Client: The target is a DUF4157 domain-containing protein from Armatimonadota.

Target sequence: MSWWCALSPDARLDEAITLIATVPGYEAVAAHLRRCTIRYVPTLEDRGQVTRFTGVILIGPEALYQGVVGLAETLVHEEYHTRQHPLLKTHSFWSGVFTRTDVMARYERPAYQAAADFLDSLARTHPEHAEEAQAEAELVRASYTSLYGLDP

Starting minibinder: GLTEEQKQEILDENIEMMNNPDLRSDDENDAIMQSTLGAANRGDPDRALRLLERYKAMRAAILAAAQ

Structure prediction before any mutation:
């Protein structure tokens, strides 16, 4: 959409959080995101991250410049990580590097599930987004399976 | 893939970051290290080593600014 393409990073983030707030059952997620510190980091190679020691949500250009549905999905995913213990993430990285265990999959699985569940709900309640949200939900589930070799 | 020595270097750099408040509290520095660890987990050695180089450059800049 042309209006979406013209928005500043902060405006894109605001529009995505506003969309999340309109989905039944996600009002608290949106409210929490508005209390979070969220920063666009143009050099970030990942779609999103939560910093381990300051609790800041970082959004990269890949996530920011997708459509509003995809950005909302990324924010729901990262919001889940803000509620997980940061030592769990550090331990999951350590174990994953040495053993390729399912510990990193256990860290990521609920965040992928939260994002997919959000997209399912968005598709049910917003006909204007339904096709895109359904497609994105399939991609989220497929990405988890591709990365971790497990069903989410 | 990454050699065992390269994996250990990445993990040692992460520990050094965790032990230094200036390094661990810098959001972009933490982000690069997390991306480095993520690339190592996925078995992407070229990306992991490139990101480790970026991490080391940022680490050096942070430490120089703290003098």
């Amino acid at each position: 959409m042309s209006w979406w393409c013209a928005l500043s990073p902060d405006a894109r983030l605001d529009e995505a959080i506003t969309l999340i707030a309109t989905v039944p059952g996600y009002e608290a997620v949106a409210a929490h995101l508005r209390r979070c510190t969220i920063r666009y980091v143009p050099t970030l190679e990942d779609r999103g991250q939560v910093t381990r020691f300051t609790g800041v949500i970082l959004i990269g250009p890949e996530a920011l410049y997708q459509g509003v549905v995809g950005l909302a999905e990324t924010l729901v995913h990262e919001e889940y990580h803000t509620r997980q213990h940061p030592l769990l993430k550090t331990h999951s990285f350590w174990s994953g590097v040495f053993t390729r265990t399912d510990v990193m999959a256990r860290y990521e699985r609920p965040a992928y599930q939260a994002a997919a569940d959000f997209l399912d709900s968005l598709a049910r309640t917003h006909p204007e987004h339904a096709e895109e949200a359904q497609a994105e939900a399939e991609l989220v589930r497929a990405s988890y399976t591709s990365l971790y070799g497990l069903d989410p | 893939g990454l050699t065992e020595e390269q994996k250990q270097e990445i993990l040692d750099e992460n520990i050094e970051m965790m032990n230094n408040p200036d390094l661990r509290s810098d959001d972009e520095n933490d982000a690069i290290m997390q991306s480095t660890l993520g690339a190592a987990n996925r078995g992407d050695p070229d990306r992991a080593l490139r990101l480790l180089e970026r991490y080391k450059a940022m680490r050096a800049a942070i430490l120089a600014a703290a003098q």

All structures and outcomes here are computed, so experiments might tell a different story.

What does D27E do? In the binder's third helix, D27 forms a salt bridge with target R39, hydrogen-bonds to T54 and touches T51 and V56.

Consultant: It underperforms badly in silico. The mutant has no reliable placement on the target. Glutamate keeps the charge but is longer, so this site probably needs aspartate's exact reach.

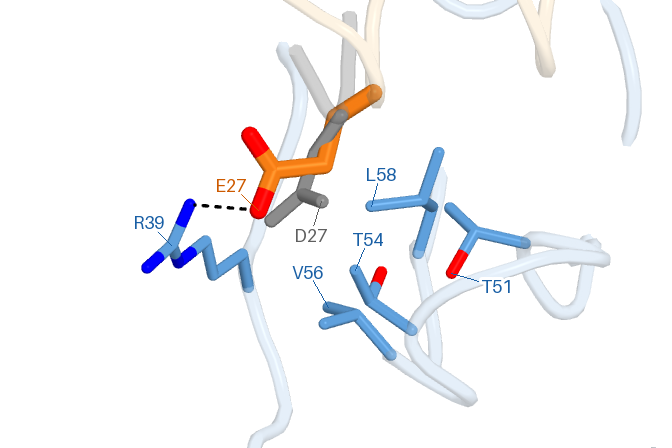
D27E near target R39, T51, T54 and V56, with the old side chain gray, the new one orange and target residues blue. Each close-up shows one of several predicted models, with close polar atoms joined by dashes; a bond that most other predictions lack is treated as absent in the text.

Client: And A31P? One turn along, the backbone of binder A31 hydrogen-bonds to target Q49.

Consultant: That is expected to hurt greatly, and the binding arrangement becomes uncertain. Proline lacks a backbone NH and may distort the helix where it meets the target.

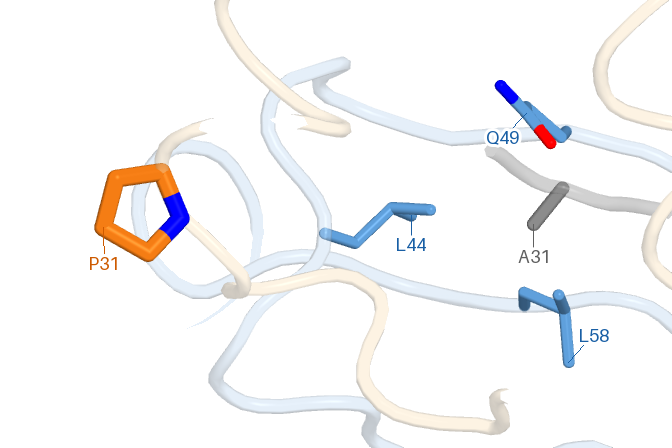
A31P, overlaid on the earlier design's pose, near target L44, Q49 and L58.

Client: What about A31L, at that same contact with target Q49?

Consultant: Leucine also underperforms severely in silico, with no dependable pose. Since it suits helices well, the likely problem is a lack of room beyond alanine's methyl group.

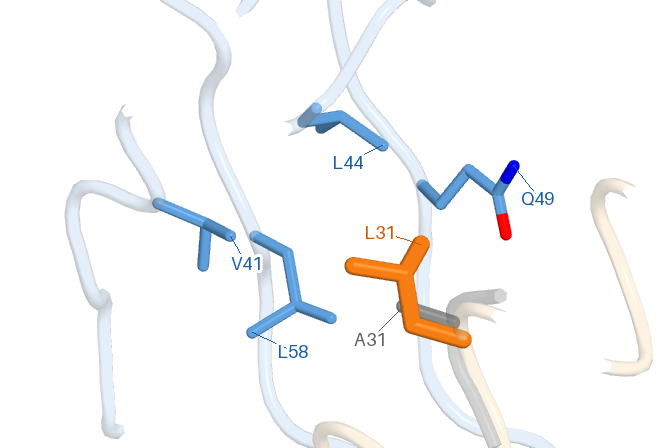
A31L near target V41, L44, Q49 and L58.

Client: Binder L37, also in helix 3, rests against target F93. How does L37F fare?

Consultant: It outperforms the start in silico and becomes the working design. F37 keeps target F93 and reaches W94 and V97, while binder L11 gives up V97. The larger ring probably covers this hydrophobic patch more fully.

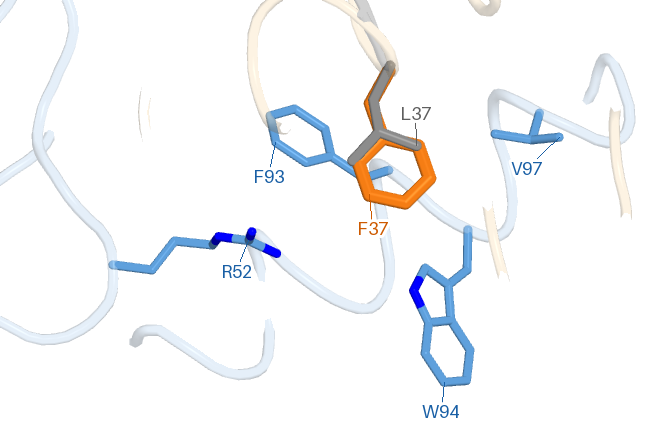
L37F with target R52, F93, W94 and V97.

Client: Take D30Y. Binder D30 touches target T51 and F53, and holds R52 by both a salt bridge and a hydrogen bond to its backbone.

Consultant: The substitution is expected to hurt a great deal. No trustworthy complex emerges, plausibly because a bulky, neutral ring cannot reproduce the small carboxylate's grip.

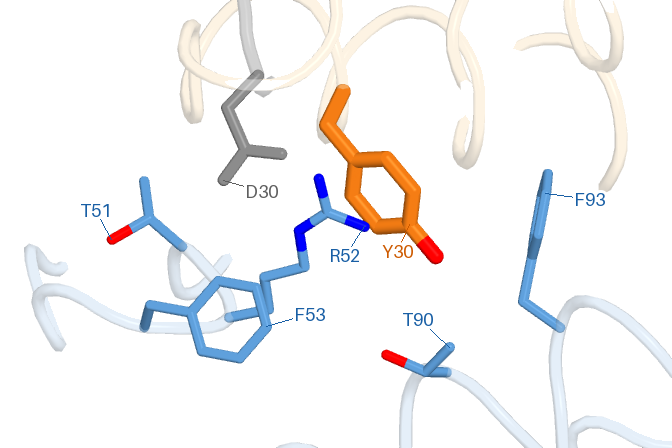
D30Y near target T51, R52 and F53.

Client: And D30P, replacing the same partner of target R52?

Consultant: This mutant underperforms heavily in silico and finds no convincing pose. Losing the carboxylate may be enough, and proline could also bend the helix.

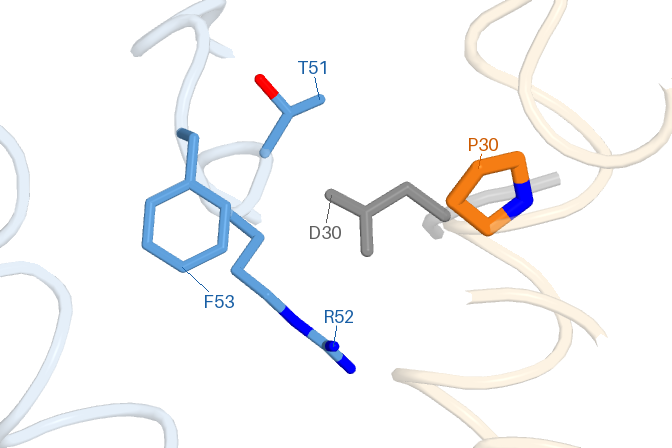
D30P beside target T51, R52 and F53.

Client: Binder G38, in helix 3, has no consistent target contact. What happens with G38R?

Consultant: Arginine is expected to help, and it joins F37 in the working design. It forms salt bridges with target D46 and E108 and lies against F93. Those gains apparently outweigh the like charge of nearby target K89.

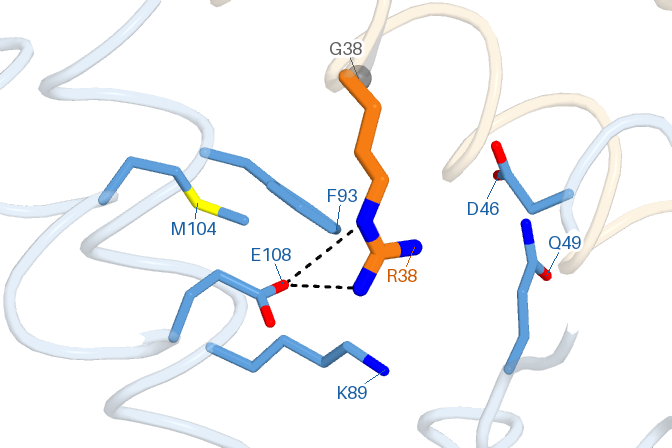
G38R among target D46, K89, F93 and E108.

Client: How about M33F? Binder M33, on the same helix, only grazes target R52.

Consultant: It underperforms the working design in silico. The ring likewise just brushes R52, while binder D27 loses target L58 and binder N41 loses its hydrogen bond to target V97's backbone. The bulk may nudge the helix without adding anything.

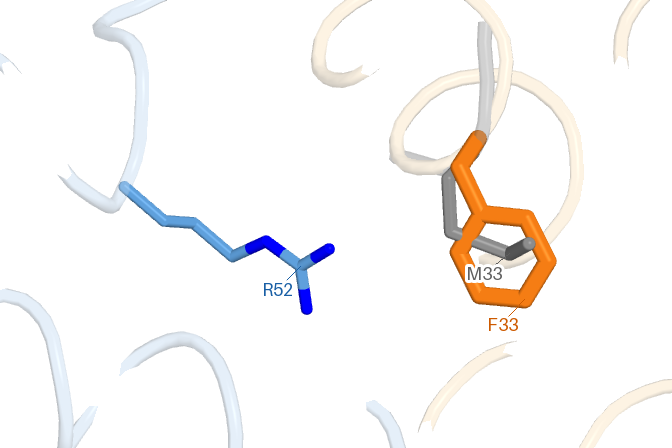
M33F beside target R52.

Client: What does D30W do to the salt bridge and backbone hydrogen bond with target R52?

Consultant: It is expected to hurt substantially. W30 leans on target T51 and R52 but makes neither bond, and new contacts elsewhere do not compensate. Tyrosine, proline and tryptophan all remove the carboxylate, which suggests that it is the essential feature.

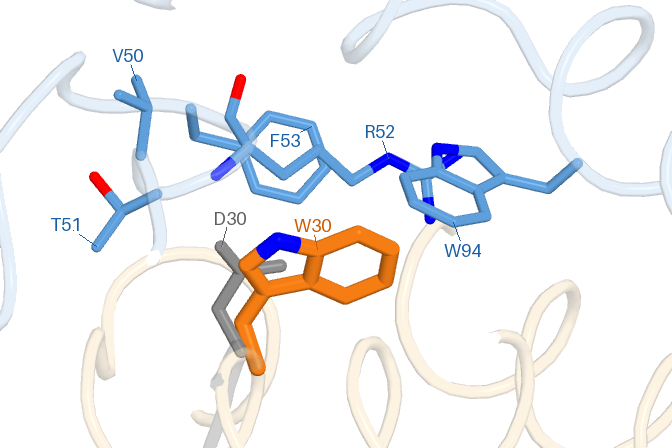
D30W against target T51, R52 and F53.

Client: Consider Q34Y. In helix 3, binder Q34 hydrogen-bonds to target K89 and the backbone of V50, and touches R52 and F93.

Consultant: The mutant underperforms in silico. Y34 contacts target Q49, K89 and F93 and hydrogen-bonds to E108, but the original hydrogen bonds disappear. Glutamine's flexible amide seems better matched to this polar site.

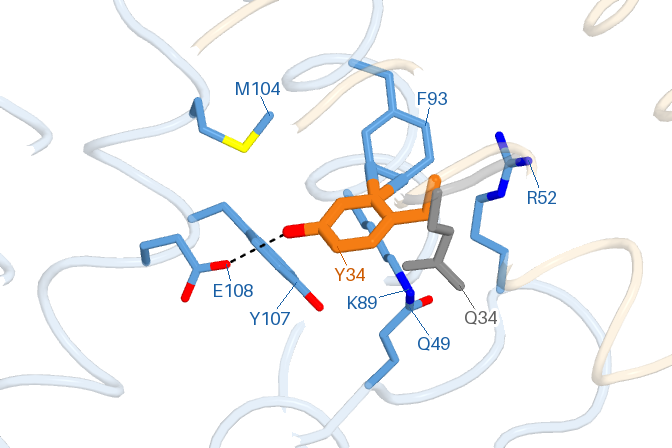
Q34Y among target Q49, R52, K89, F93 and E108.

Client: In the binder's first helix, M17 sits against target F53. What about M17Q?

Consultant: This one outperforms the working design in silico and is carried forward with F37 and R38. Q17 hydrogen-bonds to target R52. Helix 1 also resettles: binder I10, L11 and I15 gain target F98, S95 and H91, respectively, while its contacts with W94 and V97 lapse. Either the bond or the shift could explain the gain.

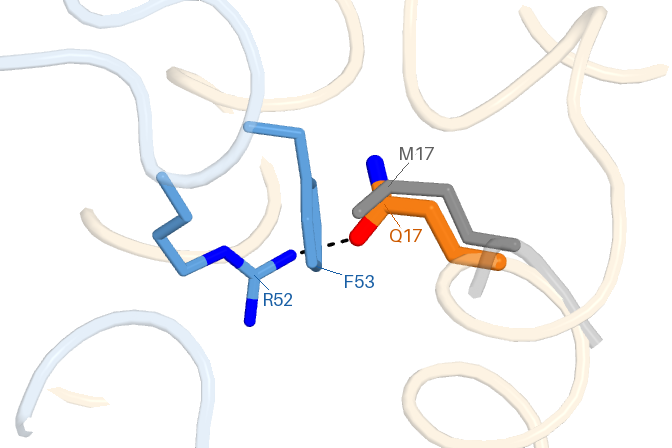
M17Q near target R52 and F53.

Client: With Q17 present, how does M33F do? Binder M33 still only skims target R52.

Consultant: Here it is expected to hurt severely. F33 gains no real contact, and helix 1 trades its new contacts for earlier ones with target W94 and V97. Why the penalty is so large is unclear.

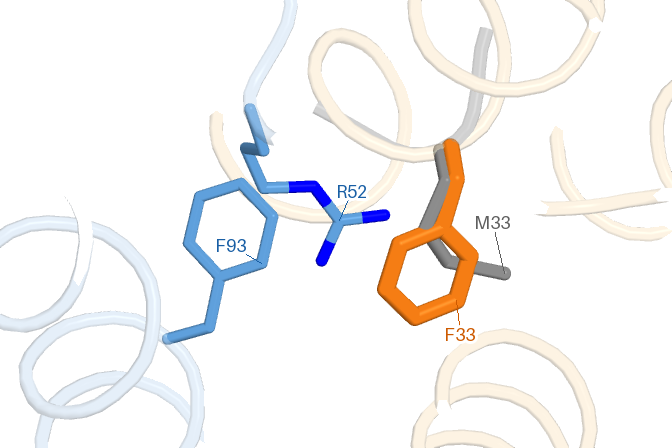
M33F near target R52 and F93.

Client: And S25M? Binder S25, in helix 2, lightly touches target T54.

Consultant: Methionine underperforms in silico, although it settles against target F53 and T54. Helix 1 again loses its newer contacts, so the local gain may come at a cost to the overall fit.

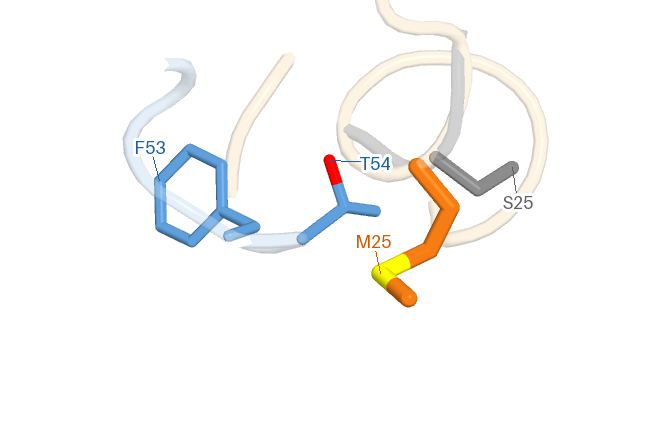
S25M beside target F53 and T54.

Client: Binder I15, in helix 1, lies against target H91. What does I15R change?

Consultant: It is expected to make little difference, so the working design keeps isoleucine. Arginine touches H91 too, perhaps with the hydrocarbon part of its side chain, and adds no salt bridge.

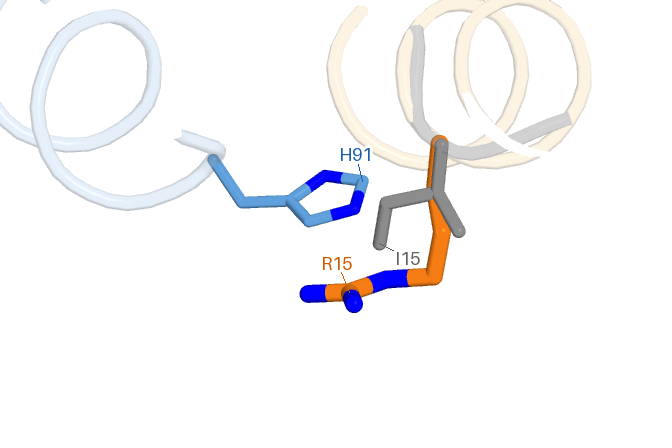
I15R beside target H91.

Client: In the binder's fourth helix, R50 forms a salt bridge with target E45. How about R50Q?

Consultant: In silico, it underperforms by a wide margin. Q50 has no lasting target contact, and helix 1 slips back toward target W94 and V97. A shorter, neutral side chain presumably cannot hold E45.

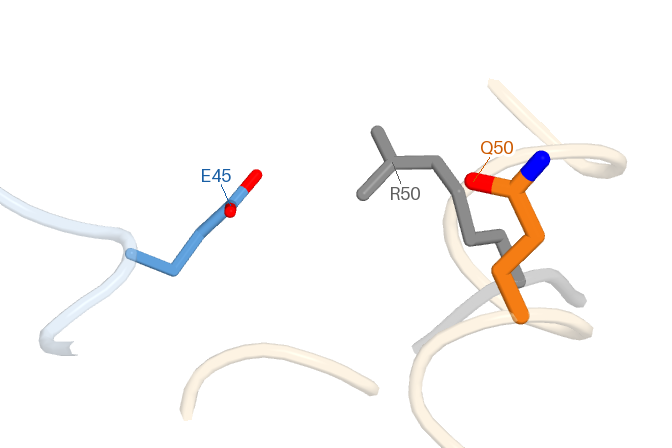
R50Q near target E45.

Client: Binder R47, one turn away, also pairs with target E45. What about R47E?

Consultant: The reversal is expected to hurt sharply. E47 puts a negative charge next to E45, probably turning attraction into repulsion, and helix 1 shows the same backward shift.

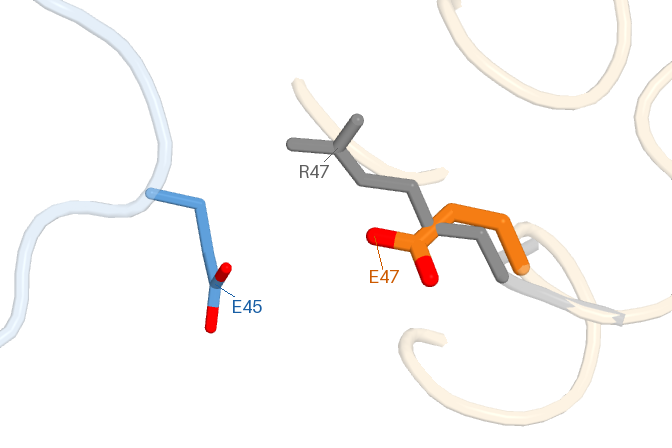
R47E near target E45.

Client: Which design comes out best overall?

Consultant: The one combining L37F, G38R and M17Q. It far outperforms the start in silico, and its interface is predicted with confidence.

Final sequence: GLTEEQKQEILDENIEQMNNPDLRSDDENDAIMQSTFRAANRGDPDRALRLLERYKAMRAAILAAAQ

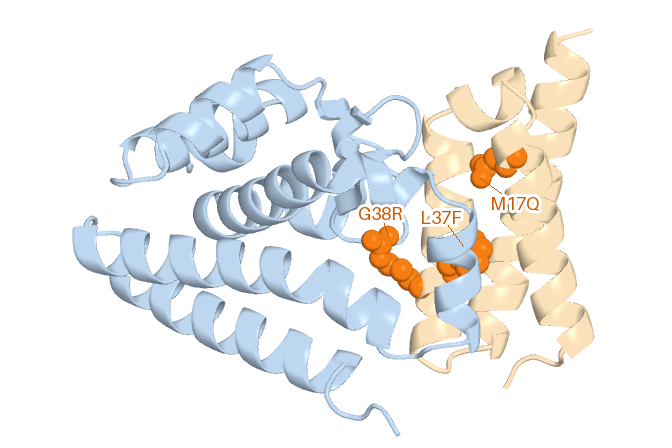
The final complex, with the target pale blue, the binder pale orange and the substituted side chains as orange spheres.

Client: So what does this target want from a binder?

Consultant: The predictions favor a closely fitted helix 3. Binder D27 supplies a short acid for target R39 and T54, and D30 another for R52. Binder position 31 needs to stay small beside target Q49, and position 34 prefers glutamine, which bonds to target V50's backbone.

Further along, an aromatic ring at binder position 37 suits the hydrophobic patch, covering target W94, V97 and F98 in the final model. Arginine at 38 reaches target E108 and M104. In helix 4, the models favor positive charges at 47 and 50, which join binder R54 around target E45. In helix 1, glutamine at 17 gives target R52 a polar partner, while position 15 accepts isoleucine or arginine.

The predictions argue against lengthening binder D27, replacing D30, putting proline at 30 or 31, adding bulk at 25, 31, 33 or 34, and removing or reversing the positive charges facing target E45.